# Residue replacements in a nanobody against a bacterial N-acetyltransferase

Target, a bacterial N-acetyltransferase: MSANNYHRITFTRLSKIPPNAIIDLMNDPAVRRHLPLAQDEFGYVECDRFVAIKERMWEERGLGPWAFVLDDEFIGWGGLQPEGDDVDLGLVLNQKYWGAGPALYRRILKHAFEELCVDSVTALLPPSRKRVAALRRLGFHKDGEIVIQDQRFIRYRLIRSEVTQSVIR

Starting nanobody, numbered sequentially along its chain: QLQLVESGGGLVQPGGSLRLSCEASGSIYYFLAMAWYRQAPGKQRELVAWIYGNGPTKYADSVKGRFTISRDNAKNTVYLQMNSLRPEDTAIYYCAARESIDSDEFTHWGKGTPVTVSS

Predicted structure:
């Protein structure tokens, strides 16, 4: 699948996705490797709670994550989530579609800055994540570290005034 | 199936005010953006104002400073406060909702409420 097909990815809500598709993704070992806060068991009960929590973000803060669909296939979820006073960007993608990350980042960041008018966006990455070059090309800079549930994350931040041409274009 | 029902239109003199309401049959926070459009006779439908879930608003230049869009998630209602009304504001006003960043198109529309500004 070439990068040019990623423009066909559509954004919907997690509540519209069959629970089994979410469960399969969240239990995939390739995905779980990059989710240091993931629960040990992710079944129907956990899925229902997960979806409810994410939809509550939309109700309470006016933004939240989307589900990504390509050719009727659920390929992942993510987008913008409240993190304290910050708006945090994160993606959880099926390994087959990890190449879609940059395209999704650009679409989400354009929306964040042009429509939601946020001053900055953060990305929280575990120290083991090696793919920071894509974030740096988008204009993100290291902005400290944070500990969540005894797990260390490196915080990256993109400030509106420092958005690169690759986000705007 | 979301339905949008506008109310509050009517006849008003120039310089007067009206408050339009758009009541949704479901949760408005489900949508990326809510908006008011208007269409005068013989003219194309045009954007008046829109509001995103996290609060930012946008306005047509012709209404800036006179109109204010707002929302109340608890009531599933979007409002348009129209002040200092002018004859050129005469139109049918429509409430609309946009689901996703996939398209700039609004996918859900009310049936409209007429506003006439005349002495």

All structures and outcomes here are computed predictions, and none has been tested by experiment.

## 1. I101→L

Quick sanity check on I101→L in the binder's CDR3: gain, loss, or wash?

Prediction: Loss. Binder I101 rests against target F11, W66, R107 and H111. Leucine keeps the aromatic partners but loses R107, and neighboring binder D102 stops packing against target F11. The two side chains are equal in size and similarly hydrophobic, so the position of the branch probably matters. The starting design remains the parent, the best so far on which each variant is built.

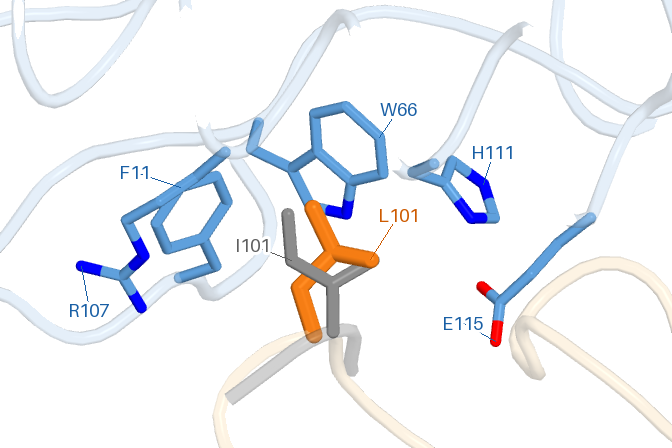
I101→L, with the old side chain in gray, the new one in orange, and target F11, W66, R107 and H111 in blue. The close-ups each come from a single predicted structure, whose polar contacts are dashed; the text counts only contacts that most of the models share.

## 2. L32→G

Is L32→G in CDR1 likely to make the binder stickier toward the target?

Prediction: No, likely far less sticky. In the parent, L32 lies against target H111. With glycine, the binder cannot be placed reliably on the target. Removing the side chain gives up a nonpolar contact surface and frees the backbone, and either effect could unsettle the loop.

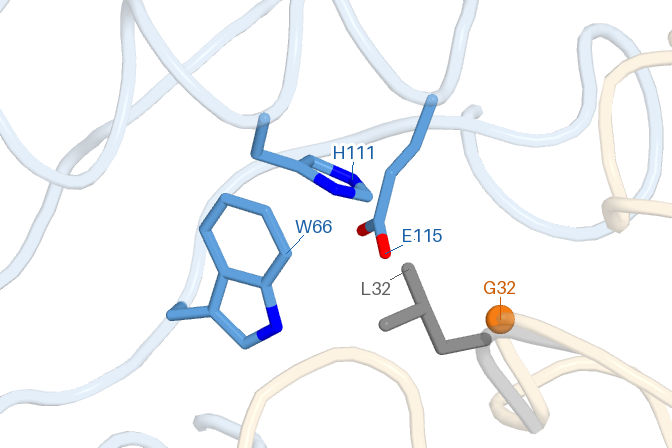
L32→G laid onto the parent's pose, near target W66, H111 and E115.

## 3. L32→Q

Is L32→Q expected to be affinity-enhancing or affinity-reducing?

Prediction: Expected to be reducing. Glutamine touches target W58 in place of H111. Binder Y52 loses its hydrogen bond and packing with target E115, and binder N54 loses its hydrogen bond to the backbone of target L116. New packing by binder W50, Y52 and S100 does not make up the difference. Taken with the glycine result, this suggests that position 32 needs nonpolar bulk against target H111, and leucine stays.

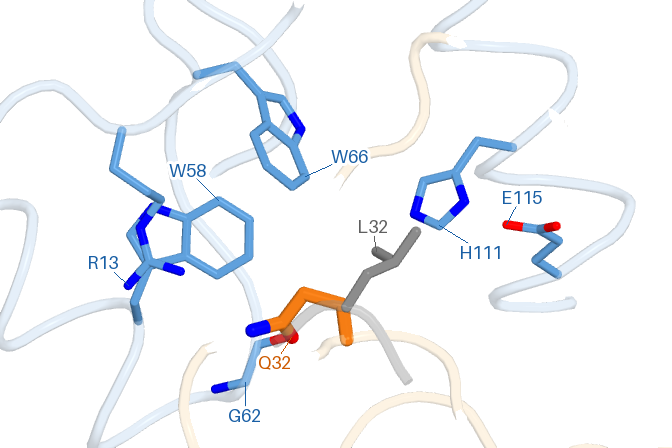
L32→Q, shown with target W58, W66, H111 and E115.

## 4. R98→K

Quick sanity check on R98→K in CDR3: gain, loss, or wash?

Prediction: Loss. Binder R98 forms a salt bridge with target E115, whereas lysine finds no lasting partner. The variant falls behind even though binder L32 and Y52 add packing and binder D104 no longer sits near the like charge of target E115. Positive charge alone seems insufficient: arginine's longer reach and broad guanidinium group probably help it meet the carboxylate.

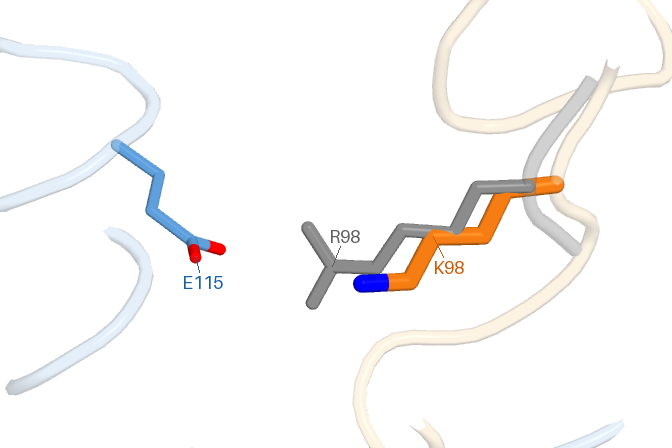
R98→K beside target E115.

## 5. D102→N

Is D102→N in CDR3 likely to make the binder stickier?

Prediction: No, likely about unchanged. Binder D102 packs against target T10 and F11, hydrogen-bonds to the backbone of F11, and forms a salt bridge with target R107. Asparagine, similar in shape but neutral, keeps everything except the salt bridge. That bridge therefore appears to contribute little. With no improvement, the parent keeps aspartate.

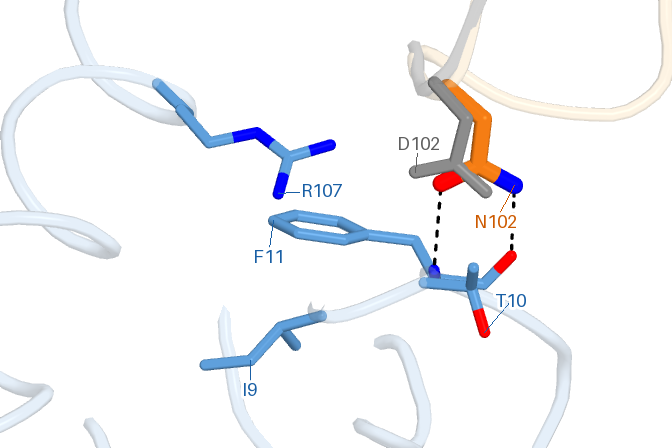
D102→N, shown with target I9, T10, F11 and R107.

## 6. N54→M

Is N54→M in CDR2 expected to enhance or reduce affinity?

Prediction: Expected to do neither. Binder N54 touches target L116 and hydrogen-bonds to its backbone. Methionine gives up that bond and spreads across target G62, L63 and L116. Binder Y52, S100 and I101 gain packing, while binder P56 loses target C117. The added packing plausibly offsets what is lost, and asparagine is retained.

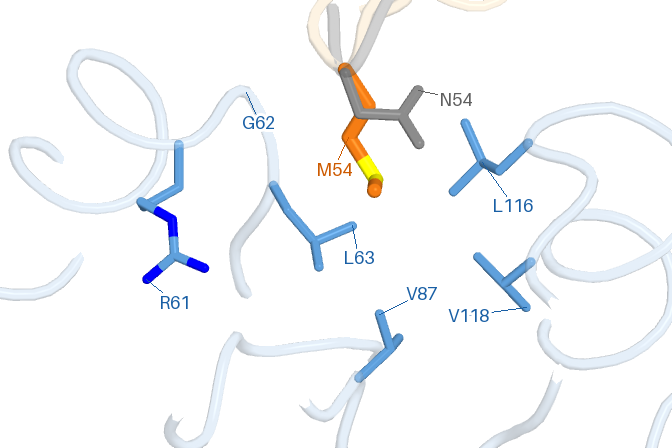
N54→M among target R61, G62, L63 and L116.

## 7. R98→V

Quick check on R98→V: gain, loss, or wash?

Prediction: A large loss. The parent's arginine pairs with target E115, but with valine no dependable bound arrangement emerges. Valine is short and uncharged, so it cannot make that salt bridge. Its setback is greater than lysine's, which fits a need for both reach and charge, although a change in the shape of CDR3 could also contribute.

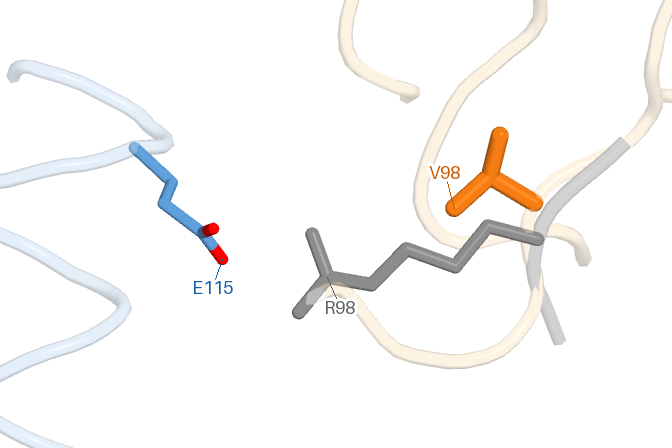
R98→V laid onto the parent's pose, with target E115.

## 8. Y29→R

Is Y29→R in CDR1 likely to make the binder stickier toward the target?

Prediction: No, likely less sticky. Binder Y29 lies against target W58 and E59. Arginine still touches E59 and hydrogen-bonds to its backbone, but loses W58. Binder S27 also gains a hydrogen bond to target E59, while binder Y30 stops packing against target K16. The new polar contacts apparently cannot replace what tyrosine provides, which may include its fit against the tryptophan.

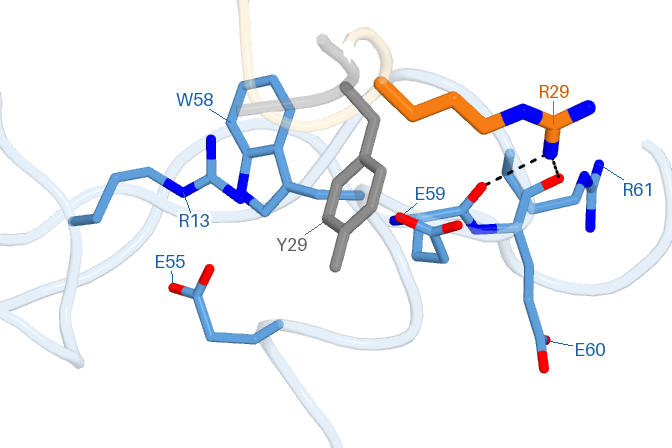
Y29→R, shown with target R13, E55, W58 and E59.

## 9. P56→L

Is P56→L in CDR2 expected to be affinity-enhancing or affinity-reducing?

Prediction: Expected to be enhancing. Binder P56 contacts target L116 and C117, while leucine contacts only L116. Elsewhere, binder K58 gains a hydrogen bond to the backbone of target E115, and binder Y52 and S100 settle against target H111 and F11, respectively. In exchange, binder Y52 loses its hydrogen bond to target E115, and binder N54 loses its bond and packing with target L116.

These mixed changes do not clearly explain the gain, though removing proline's backbone constraint may let CDR2 sit more comfortably. This variant becomes the parent.

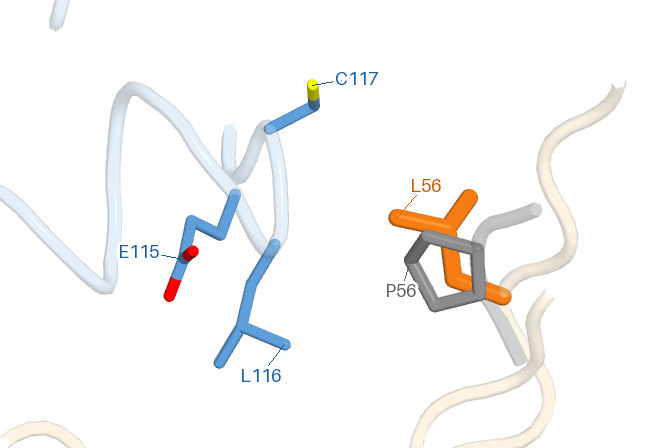
P56→L beside target E115, L116 and C117.

## 10. N54→P

Quick sanity check on N54→P: gain, loss, or wash?

Prediction: Loss. In the new parent, N54 only grazes target R61, G62 and L116. Proline packs against R61 and G62, but CDR1 contacts change too: binder Y29 leaves target W58, binder L32 trades target H111 for W66, and the backbone of binder Y30 loses its bond to target R13. New contacts with target E55 and E115 do not compensate. Since flexible methionine is tolerated in the earlier parent, proline's rigidity may be what disturbs the wider fit.

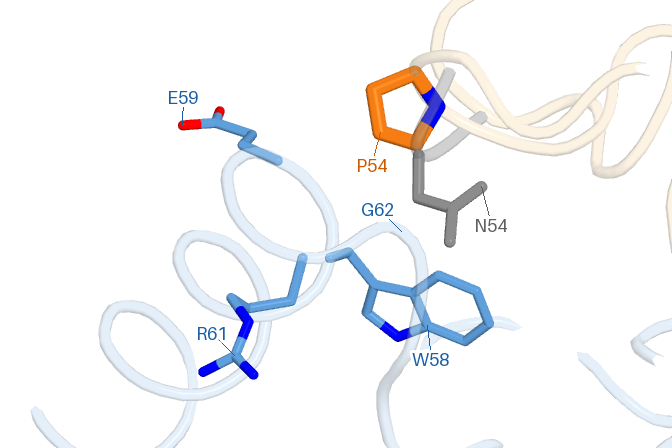
N54→P, with the parent laid onto the new pose, near target W58, E59, R61 and G62.

## 11. L56→I

Is L56→I likely to make the binder stickier toward the target?

Prediction: Yes, likely stickier. Leucine touches target L116, and isoleucine reaches C117 as well. Binder Y52 regains its hydrogen bond to target E115, and binder N54 again packs against target L116 and bonds to its backbone. Isoleucine branches closer to the backbone than leucine, so it may offer proline's compact packing without the ring constraint. This variant becomes the parent, carrying I56 forward.

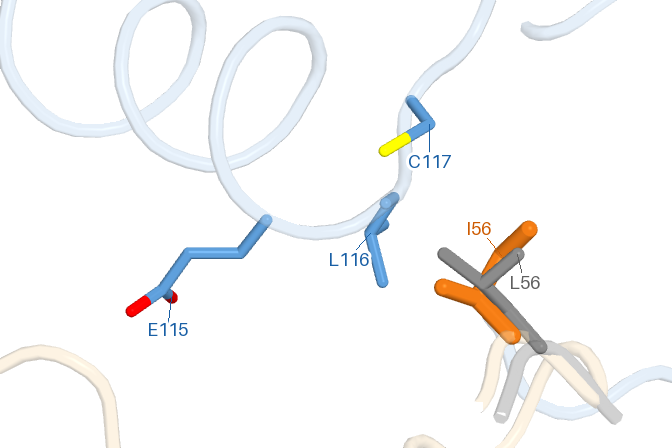
L56→I beside target E115, L116 and C117.

## 12. D102→R

Is D102→R expected to enhance or reduce affinity?

Prediction: Expected to reduce it sharply. In this parent, D102 touches target T10 and hydrogen-bonds to the backbone of target F11. The arginine variant has no trustworthy docked position. Neutral asparagine is tolerated in the starting design, so loss of negative charge is an unlikely cause. More plausibly, arginine is too bulky beside this target strand or is repelled by nearby target R107.

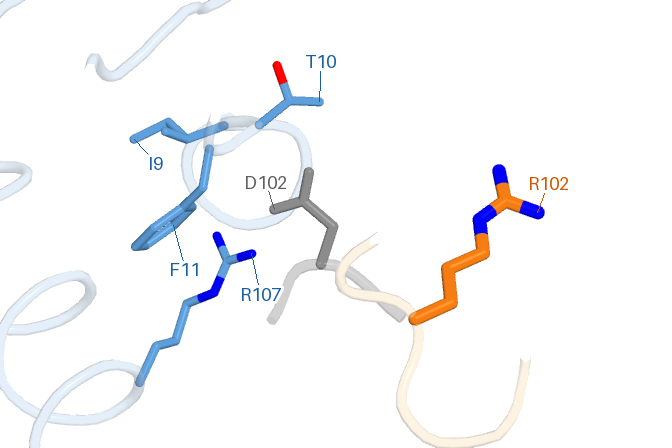
D102→R laid onto the parent's pose, near target T10, F11 and R107.

## 13. Y52→K

Quick check on Y52→K in CDR2: gain, loss, or wash?

Prediction: A large loss. Binder Y52 lies across H111, E115 and L116 of a target helix and hydrogen-bonds to E115. With lysine, the binder's placement becomes uncertain. Lysine could in principle pair with the glutamate, but its narrow, flexible chain is probably a poor substitute for a ring that covers the helix surface and holds a hydroxyl in place.

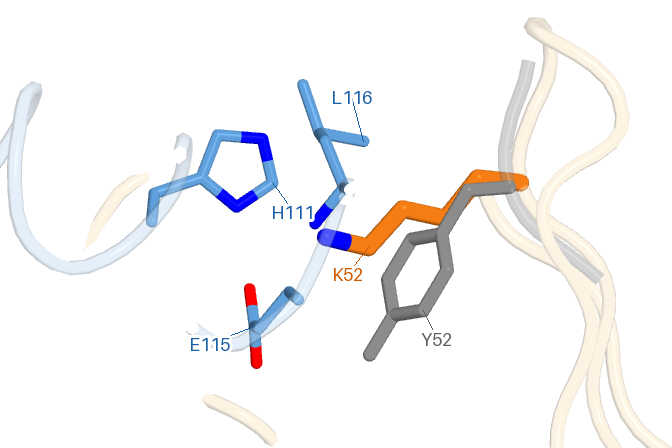
Y52→K laid onto the parent's pose, with target H111, E115 and L116.

## 14. Y30→D

Is Y30→D in CDR1 likely to make the binder stickier?

Prediction: No, likely about unchanged. Binder Y30 leans on target R13 and hydrogen-bonds to it through its own backbone. Aspartate keeps the backbone bond and exchanges the packing for a salt bridge with R13, but also comes near negatively charged target E55. These effects may cancel, or the side chain may simply matter little. The parent keeps tyrosine.

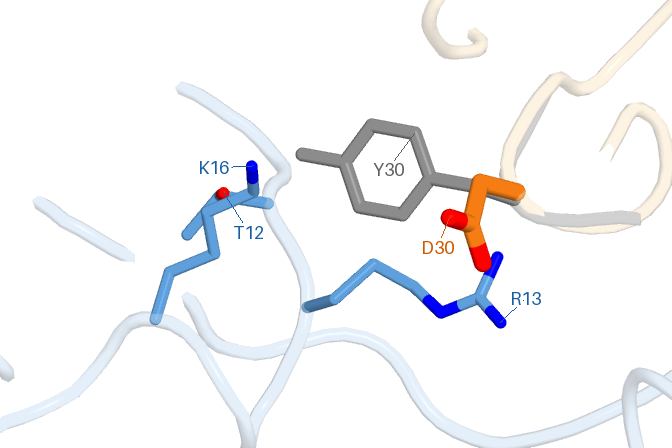
Y30→D, shown with target T12, R13 and K16.

## 15. Y29→F

Is Y29→F expected to be affinity-enhancing or affinity-reducing?

Prediction: Expected to be strongly reducing. Like the parent's tyrosine, phenylalanine packs against target W58 and E59, and its backbone hydrogen-bonds to target R13. The contacts therefore do not explain the drop. The hydroxyl is the only chemical difference, and with arginine also faring worse, tyrosine itself seems to be preferred here.

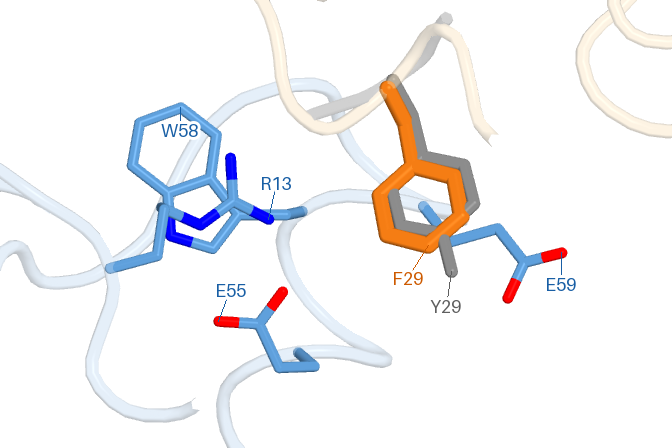
Y29→F among target R13, E55, W58 and E59.

## 16. Y30→E

Quick sanity check on Y30→E: gain, loss, or wash?

Prediction: Wash. Glutamate loses tyrosine's packing against target R13 and forms no salt bridge, leaving only the backbone hydrogen bond. Tyrosine, aspartate and glutamate all share that bond and fare alike, which suggests that binder position 30 contributes mainly through its backbone. The parent is unchanged.

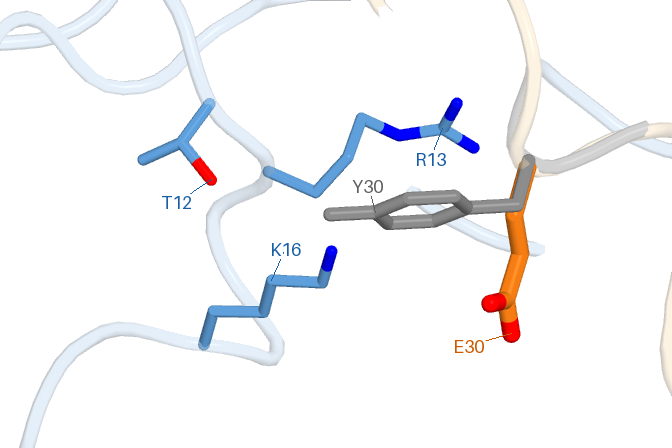
Y30→E, shown with target T12, R13 and K16.

## 17. I101→W

Is I101→W likely to make the binder stickier toward the target?

Prediction: No, likely far less sticky. In this parent, I101 nestles among target F11, W66, R107, I108 and H111. With tryptophan, no convincing complex is predicted. Even leucine does worse at this position, so the site probably selects for shape and has no room for a large indole ring.

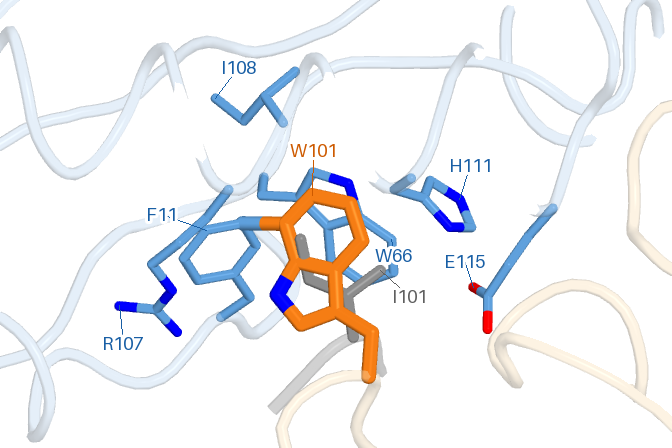
I101→W laid onto the parent's pose, among target F11, W66, R107, I108 and H111.

## The best design and what the target wants

The best design is variant 11. It differs from the start only by P56→I, reached by way of leucine, and is predicted to bind better, with a confidently modelled interface.

Final nanobody: QLQLVESGGGLVQPGGSLRLSCEASGSIYYFLAMAWYRQAPGKQRELVAWIYGNGITKYADSVKGRFTISRDNAKNTVYLQMNSLRPEDTAIYYCAARESIDSDEFTHWGKGTPVTVSS

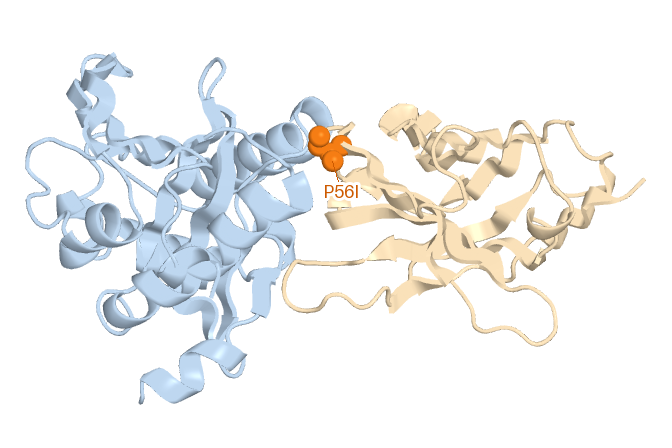
The whole final complex, with the target in pale blue, the binder in pale orange and the side chain of binder I56 as orange spheres.

The predictions favor a binder that closely fits the target helix running from R107 to L116 and the residues beside it. In CDR3, they favor isoleucine at 101, between that helix and target F11 and W66, and arginine at 98 to reach target E115. In CDR2, they favor tyrosine at 52 across the helix and a branched hydrophobic residue at 56, preferably isoleucine, against target L116 and C117. In CDR1, they favor leucine at 32 against target H111 and tyrosine at 29 against target W58 and E59.

There is more freedom where the hydrogen bonds involve a backbone: binder position 30 accepts aspartate or glutamate, 54 accepts methionine even without its bond, and 102 accepts asparagine, all with no predicted gain. The predictions disfavor tryptophan at binder position 101, arginine at 29 or 102, proline at 54, lysine at 52, valine at 98, and glycine or glutamine at 32. They also warn against assuming that a similar side chain will serve, since I101→L, R98→K and especially Y29→F all weaken modelled binding.